The binder covered a patch of the target where strands, a loop and a helix came together. The strands offered mostly aromatic and aliphatic side chains, while the loop and helix added acidic ones. The target was a VOC family protein from Actinomycetota, possibly a single domain of it, and the binder was an 89-residue minibinder.

Target sequence: MPNELGYVIFYVADVRATVSFFANAFSMAAKFVTPENDYGELDTGSTTLAFAAISLGQDNLATAGGLTPIDAELPPVGASITVVTSDVPGTVSAALAVGGQLYVDPVDKPWGQTVAYIRDPNGILIEVATAVSA

Starting binder sequence: RSLPERLEDMVRVFVENPGYRMQSSLKFIKVIKEVLEDERVRGSGDVRLVNALRKALFYLENSDKVTEEELLEAMREALEALEEFFRSQ

Computed backbone of the complex, before any changes:
């Protein structure tokens, strides 16, 4: 059996606010947020997009040196996620309306995609793009 | 809410959500140890609660030596004991 990509987890200061951002910006279904506000998931198909409190990550990784939280005041860390949409400008507008930050304006690429970049309020880099043929 | 009441909510979520289990085990170890020292719990004489929490703690600390189902059953027993403890207060 091949291995699967089960979860993508970002460590954030406010889990509930982050889940709400993704749900509202991208019309994703919020699956749950814990009462402790230390973990939450979106229903994103076969791979679960999840968020955990920075303290959970720091504690779990303490013996190895912890982790470096994403800093919205610095350039994005070297990772991104892609939200695929048929309407890149509209999706960007929806994300900005709920606290996203525009990073790169929508641009039509030579291969046929329209691509933009935004950041969520934590500074997570998000590519917003059409499918190849759009 | 008190730490024992927060633990009840945490355990319910742990039992219901695999993703939380992956991220929260160290937090549970810390919180259960604190609840076992809580004055309301220590003063209650509730042996069922104390034994259930100690079992859950042992399985969390030794998760490499027990099955996931054994850990979950211990956590369900802890949840039941917490629910009964608060019902009887």
């Amino acid at each position: 059996m091949p291995n699967e990509l089960g979860y993508v987890i970002f460590y954030v200061a406010d889990v509930r606010a982050t889940v709400s951002f993704f749900a509202n910006a991208f019309s994703m279904a919020a699956k749950f947020v814990t009462p402790e506000n230390d973990y939450g998931e979106l229903d994103t198909g076969s791979t679960t997009l999840a968020f955990a409190a920075i303290s959970l990550g720091q504690d779990n990784l303490a013996t190895a040196g912890g982790l470096t939280p994403i800093d919205a005041e610095l350039p994005p860390v070297g990772a991104s996620i892609t939200v695929v949409t048929s309407d890149v400008p509209g999706t960007v507008s929806a994300a900005l309306a709920v606290g996203g930050q525009l990073y790169v304006d929508p641009v039509d690429k030579p291969w046929g995609q329209t691509v933009a970049y935004i950041r969520d309020p934590n500074g997570i880099l998000i590519e917003v793009a059409t499918a190849v043929s759009a | 809410r008190s730490l024992p009441e927060r633990l009840e909510d945490m355990v319910r979520v742990f039992v219901e959500n695999p993703g939380y289990r992956m991220q929260s085990s160290l937090k549970f170890i810390k919180v259960i140890k604190e609840v076992l020292e809580d004055e309301r719990v220590r003063g209650s004489g509730d042996v069922r609660l104390v034994n259930a929490l100690r079992k859950a703690l042992f399985y969390l600390e030794n998760s490499d030596k027990v099955t996931e189902e054994e850990l979950l059953e211990a956590m369900r027993e802890a949840l039941e004991a917490l629910e009964e403890f608060f019902r009887s207060q």

On the target, the strands supplied Y7, I9, Y11, F32 and Y39, the loop T34, P35, E36 and D38, and the helix L56, D59 and N60. The binder met them with its first two helices and the loop between.

All structures and binding changes here came from computer prediction, and none was measured. Each design was made from, and compared with, the best one so far, called the template.

## Design 1: R6Q

R6Q made predicted binding much weaker. In the template, R6 in the binder's first helix formed a salt bridge with the target's E36. Glutamine is shorter and neutral, and with it the model could no longer place the binder confidently. The charge pair probably helped anchor this helix.

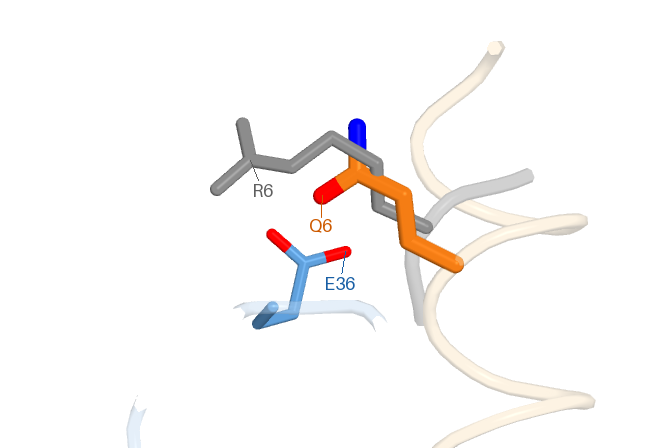
R6Q and the target's E36, with the old side chain in gray, the new one in orange and target residues in blue. Dashes in these pictures mark polar contacts in a single prediction; a bond that most other predictions lack is treated as absent in the text.

## Design 2: V13K and Y20E

Together, V13K and Y20E had a strongly negative predicted effect. V13, in the first helix, had rested against the target's T34 and P35. Y20, in the second, had lain against the target's T34, D38 and Y39 and hydrogen-bonded to D38. No reliable binding arrangement emerged. Trading the ring for a negative charge beside an acidic loop was a plausible cause, though the lysine may have contributed.

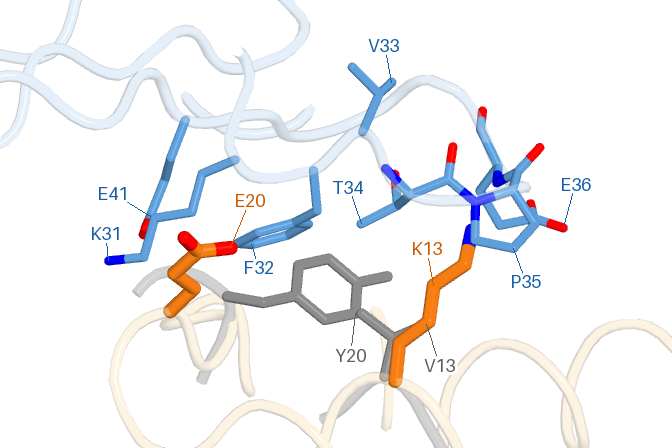
Y20E and V13K laid onto the template's pose, with target residues including T34, P35 and E36.

## Design 3: Q23R

Predicted binding was weaker with Q23R. From the second helix, Q23 had touched the target's I9 and Y39 and hydrogen-bonded to Y11, with a backbone hydrogen bond to N60. Arginine reached the target's Y7 but lost the Y11 bond, and the binder's K27 lost contact with the target's L56. A long, charged side chain seemed a poor match for this largely nonpolar spot.

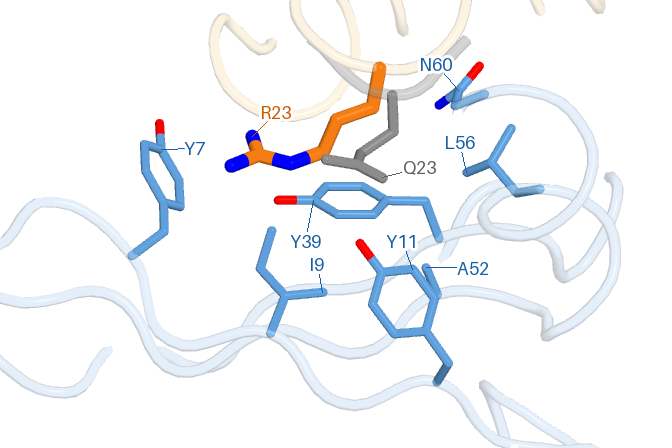
Q23R among target residues including Y7, I9, Y11, Y39 and N60.

## Design 4: N17F and Y20L

Combining N17F with Y20L left predicted binding far weaker. N17, in the binder's connecting loop, had leaned on the target's F32. Leucine at 20 offered neither tyrosine's flat ring nor its hydroxyl for the target's D38. The binder's placement became uncertain, and the two effects could not be separated.

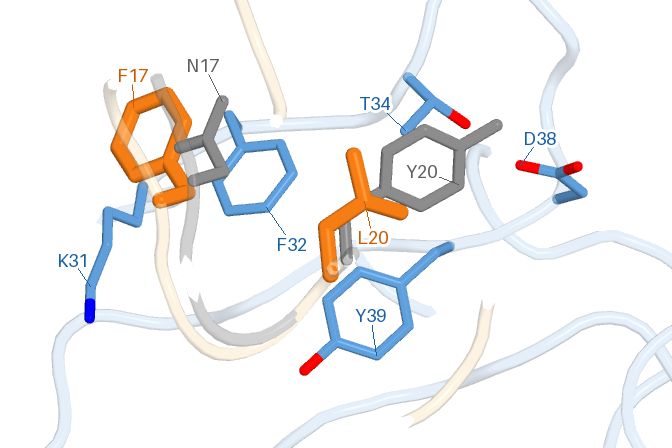
Y20L and N17F near the target's F32, T34, D38 and Y39.

## Design 5: R6P and P18K

The predicted effect of R6P with P18K was sharply negative, and the model settled on no convincing complex. Proline at 6 removed the charge that had paired with the target's E36 and may also have distorted the first helix. P18, at the start of the second helix, had only grazed the target's Y7.

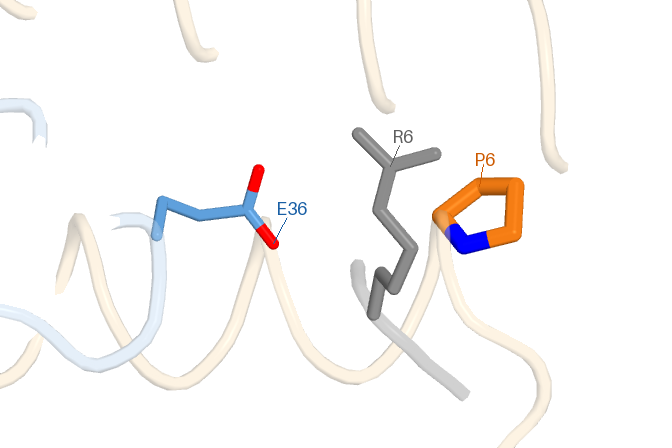
R6P laid onto the template's pose, beside the target's E36.

## Design 6: Y20H and Q23S

Y20H and Q23S gave much weaker predicted binding. Both shortened side chains that had touched the target's Y39, and that had hydrogen-bonded to its D38 and Y11, respectively. The smaller residues may have fallen short of these partners, but the predicted complex was too uncertain to tell.

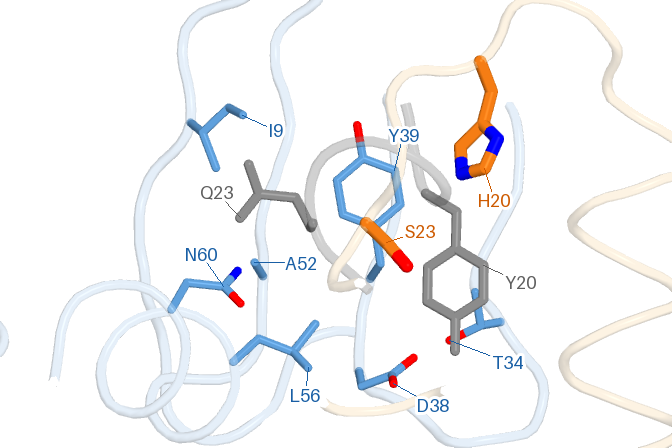
Y20H and Q23S laid onto the template's pose, with target residues including I9, D38, Y39 and N60.

## Design 7: V13S and N17Y

With V13S and N17Y, predicted binding became stronger. Serine only brushed the target's T34 and P35, where valine had packed, while the binder's D9 gained contact with P35. Tyrosine kept position 17 against the target's F32, perhaps giving that ring a broader partner than asparagine had. Neither substitution was tested alone, and both entered the template.

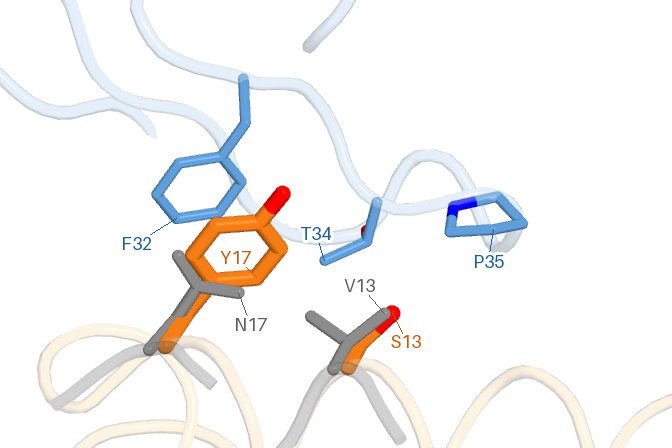
V13S and N17Y beside the target's F32, T34 and P35.

## Design 8: M10V

M10V had a large negative predicted effect. Like methionine, valine in this first-helix position touched the target's E36, and the binder's Q23 even regained contact with the target's I9. The contacts therefore did not explain the result. Valine's shorter reach or its lower preference for helices might have mattered.

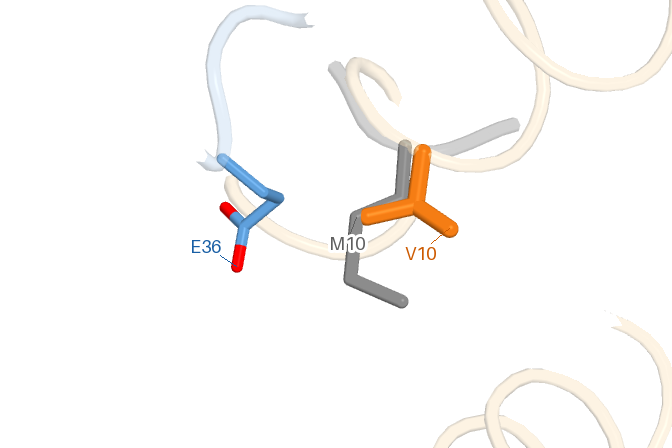
M10V next to the target's E36.

## Design 9: Y20F and K30N

Predicted binding was far weaker after Y20F and K30N. Phenylalanine still lay against the target's T34, D38 and Y39 but had no hydroxyl to bond with D38. Farther along the second helix, K30 had formed a salt bridge with the target's D59, whereas asparagine found no stable partner. Either polar loss could have been responsible.

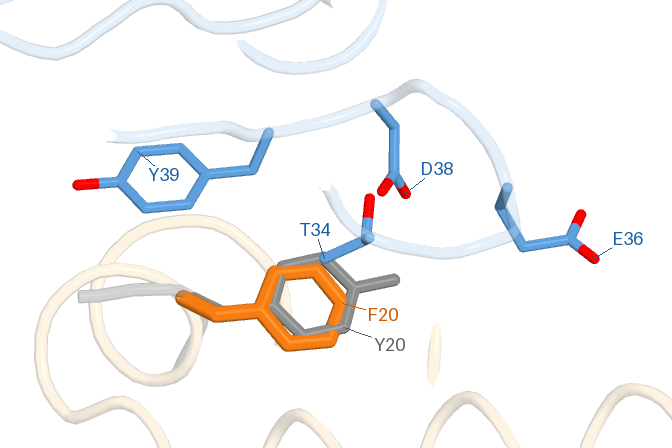
Y20F with the target's T34, E36, D38 and Y39.

## Design 10: S13D and K27N

S13D paired with K27N had a negative predicted effect. K27, in the second helix, had made salt bridges to the target's E36 and D38, and asparagine kept only its contact with L56. Aspartate at 13 touched the target's T34. Removing a positive charge and adding a negative one near the acidic loop probably outweighed the gains, which included a backbone hydrogen bond between the binder's G19 and the target's Y7.

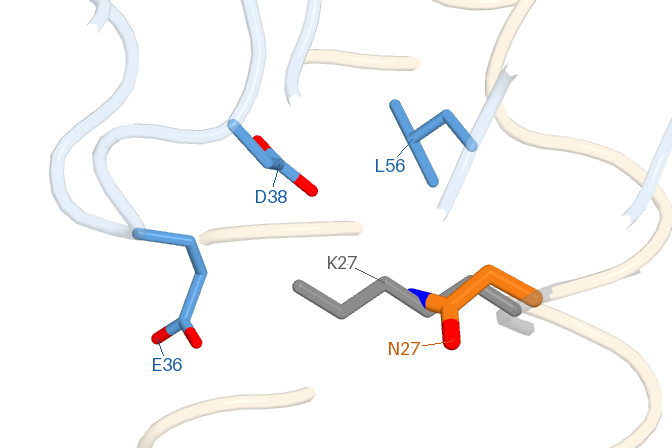
K27N with the target's E36, D38 and L56.

## Design 11: Y17L and Q23E

Y17L and Q23E made predicted binding much weaker. Leucine still touched the target's F32. Glutamate kept the hydrogen bond to the target's Y11, added one to N60 and packed against I9 and Y11. These richer contacts may have hidden the cost of partly burying a charge, although losing the ring at 17 could also have hurt.

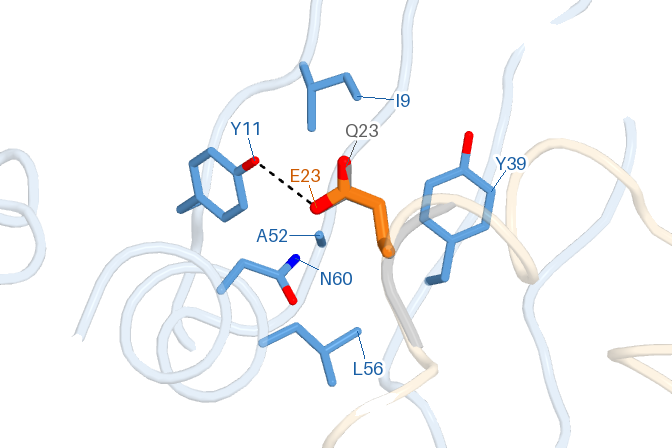
Q23E among target residues including I9, Y11, Y39 and N60.

## Design 12: R6K and Y20M

For R6K with Y20M, the predicted effect was strongly negative, and the binder had no dependable position on the target. Lysine preserved the charge that had paired with the target's E36, though with less reach than arginine. Methionine lacked the ring and hydroxyl that had met the target's Y39 and D38. The blame could not be divided.

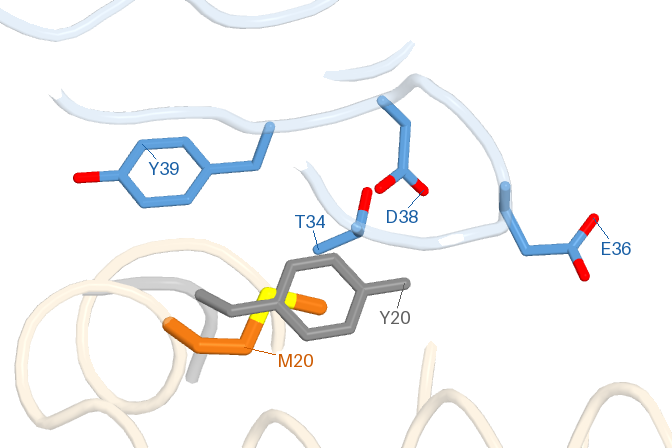
Y20M near the target's T34, E36, D38 and Y39.

## Design 13: Q23L and S25P

Q23L and S25P together strengthened predicted binding. Leucine gave up the hydrogen bond to the target's Y11 but packed against I9 as well as Y39, keeping the backbone bond to N60. Position 25, in the second helix, had no lasting target contact as serine or proline, and the binder's L26 eased away from the target's D59. A better nonpolar fit at 23 was a plausible explanation, though proline might have adjusted the helix. Both substitutions were carried forward.

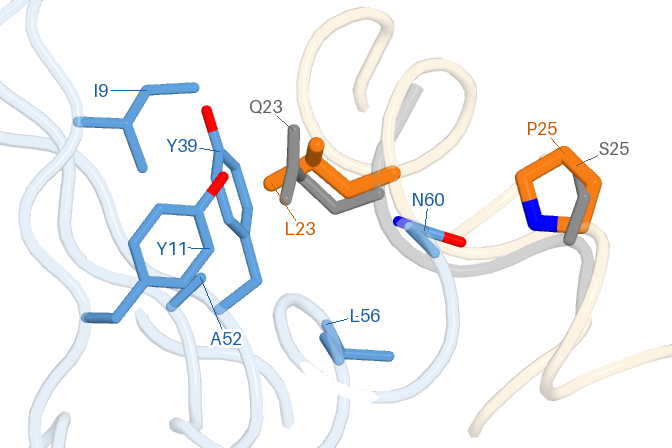
Q23L and S25P, with target residues including I9, Y11, Y39 and N60.

## Design 14: F28I

The predicted effect of F28I was positive. Neither side chain at this second-helix position held contact with the target, but the binder's neighboring K27 gained packing against the target's E36. The benefit was presumably indirect, perhaps through how the helix sat within the binder. I28 joined the template.

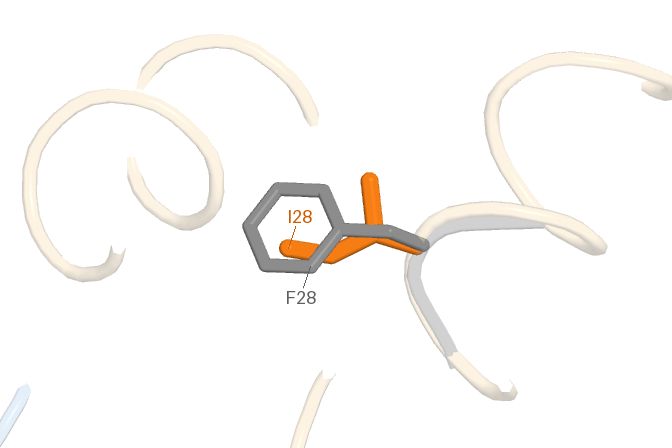
F28I, with no target residue close enough to be drawn.

## Design 15: Y20F and L23F

Y20F with L23F produced far weaker predicted binding. F20 kept the target's T34 and Y39 but lost D38 altogether. F23 retained leucine's contacts, which by now included the target's L56, and added Y11, while the binder's K27 stopped packing against the target's E36. The missing hydroxyl was again a suspect, as was crowding by the larger residue at 23.

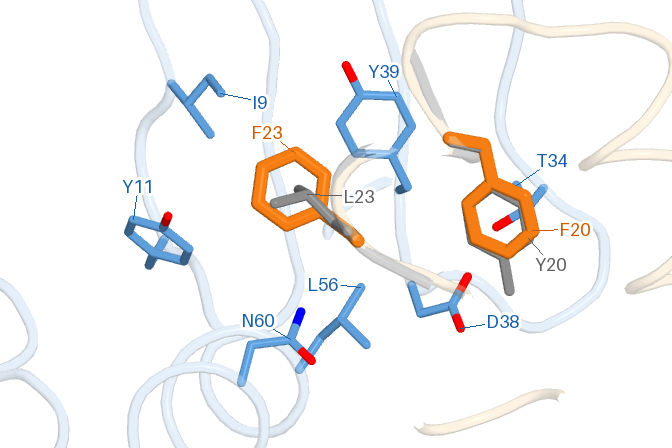
L23F and Y20F, with target residues including I9, Y11, D38, Y39 and L56.

## Design 16: L23E

On its own, L23E had a large negative predicted effect. Glutamate hydrogen-bonded to the target's Y11 and N60 but lost I9. Elsewhere, the binder's R6 lost its salt bridge to the target's E36, and the binder's Y20 let go of the target's D38. A negative charge here appeared to unsettle the wider interface, and its new hydrogen bonds did not compensate.

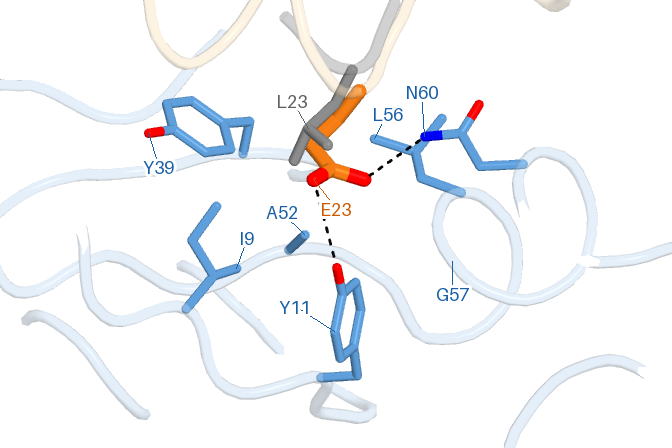
L23E among target residues including I9, Y11, Y39, L56 and N60.

## Design 17: L23Q and L26M

Predicted binding was weaker with L23Q and L26M. Glutamine restored the hydrogen bond to the target's Y11 and touched I9 and Y39, but lost L56. Methionine packed against the target's D59, which L26 had only skimmed, and the binder's K30 regained its salt bridge there. The result fitted a preference for leucine at 23, though M26 could have shared the cost.

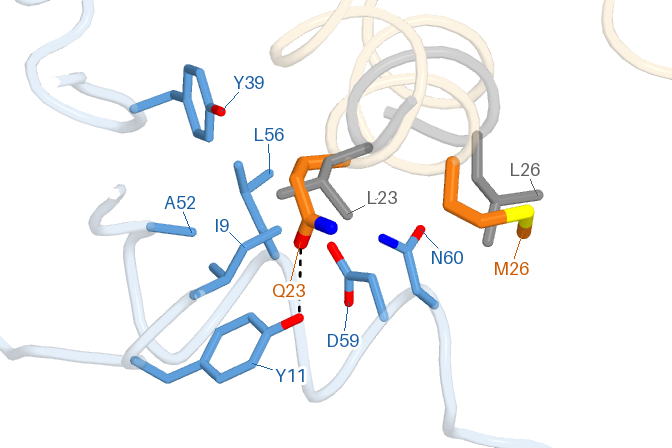
L23Q and L26M, with target residues including Y11, Y39, L56 and D59.

## Design 18: L23T

L23T had a negative predicted effect. Threonine kept contact with the target's Y39 and L56 and the backbone bond to N60, but no longer reached I9. The binder's R6 gained packing against the target's E36 while K27 lost it. Smaller and more polar than leucine, threonine probably filled the site less well.

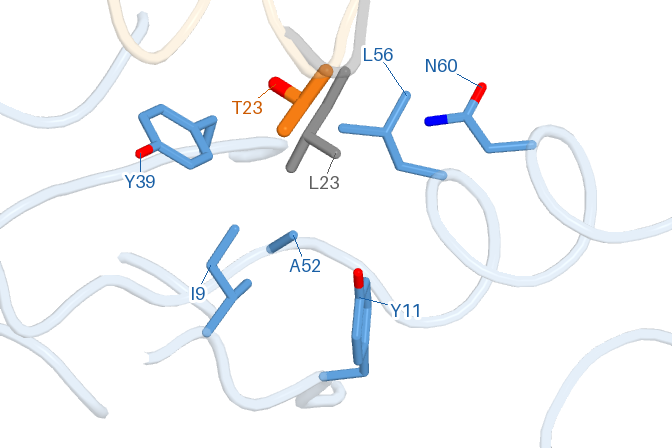
L23T among target residues including I9, Y39, L56 and N60.

## What this target wants from a binder

The best design was design 14, which carried V13S, N17Y, Q23L, S25P and F28I. Its interface was modelled confidently, and its predicted binding was much stronger than that of the starting binder.

Final binder sequence: RSLPERLEDMVRSFVEYPGYRMLSPLKIIKVIKEVLEDERVRGSGDVRLVNALRKALFYLENSDKVTEEELLEAMREALEALEEFFRSQ

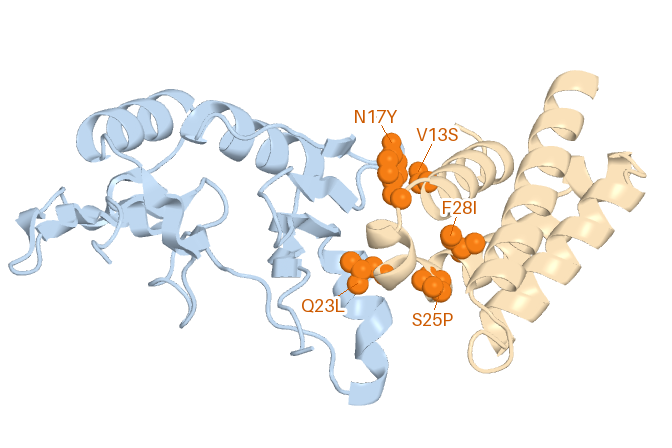
The final complex, with the target in pale blue, the binder in pale orange and the side chains that differ from the start as orange spheres.

The predictions favored positive side chains facing the target's acidic loop: the binder's R6 for E36, and its K27 for E36 and D38. They also favored keeping the binder's Y20, with its ring against the target's T34 and Y39 and its hydroxyl available to D38. Every design that replaced Y20 had much weaker predicted binding, although each carried a second substitution.

At binder position 23, they favored leucine, a medium-sized nonpolar residue resting on the target's I9, Y39 and L56. Around it, the binder's M10, Y17 and M22 covered the target's E36, F32 and Y7, respectively. Methionine was preferred to valine at 10, Y17 helped as part of a pair with S13, and M22 went untested. Just off the interface, isoleucine was preferred to phenylalanine at 28.

The predictions argued against removing positive charge near the acidic loop, shortening M10, or putting a charged or small polar residue at 23, even when it brought extra hydrogen bonds.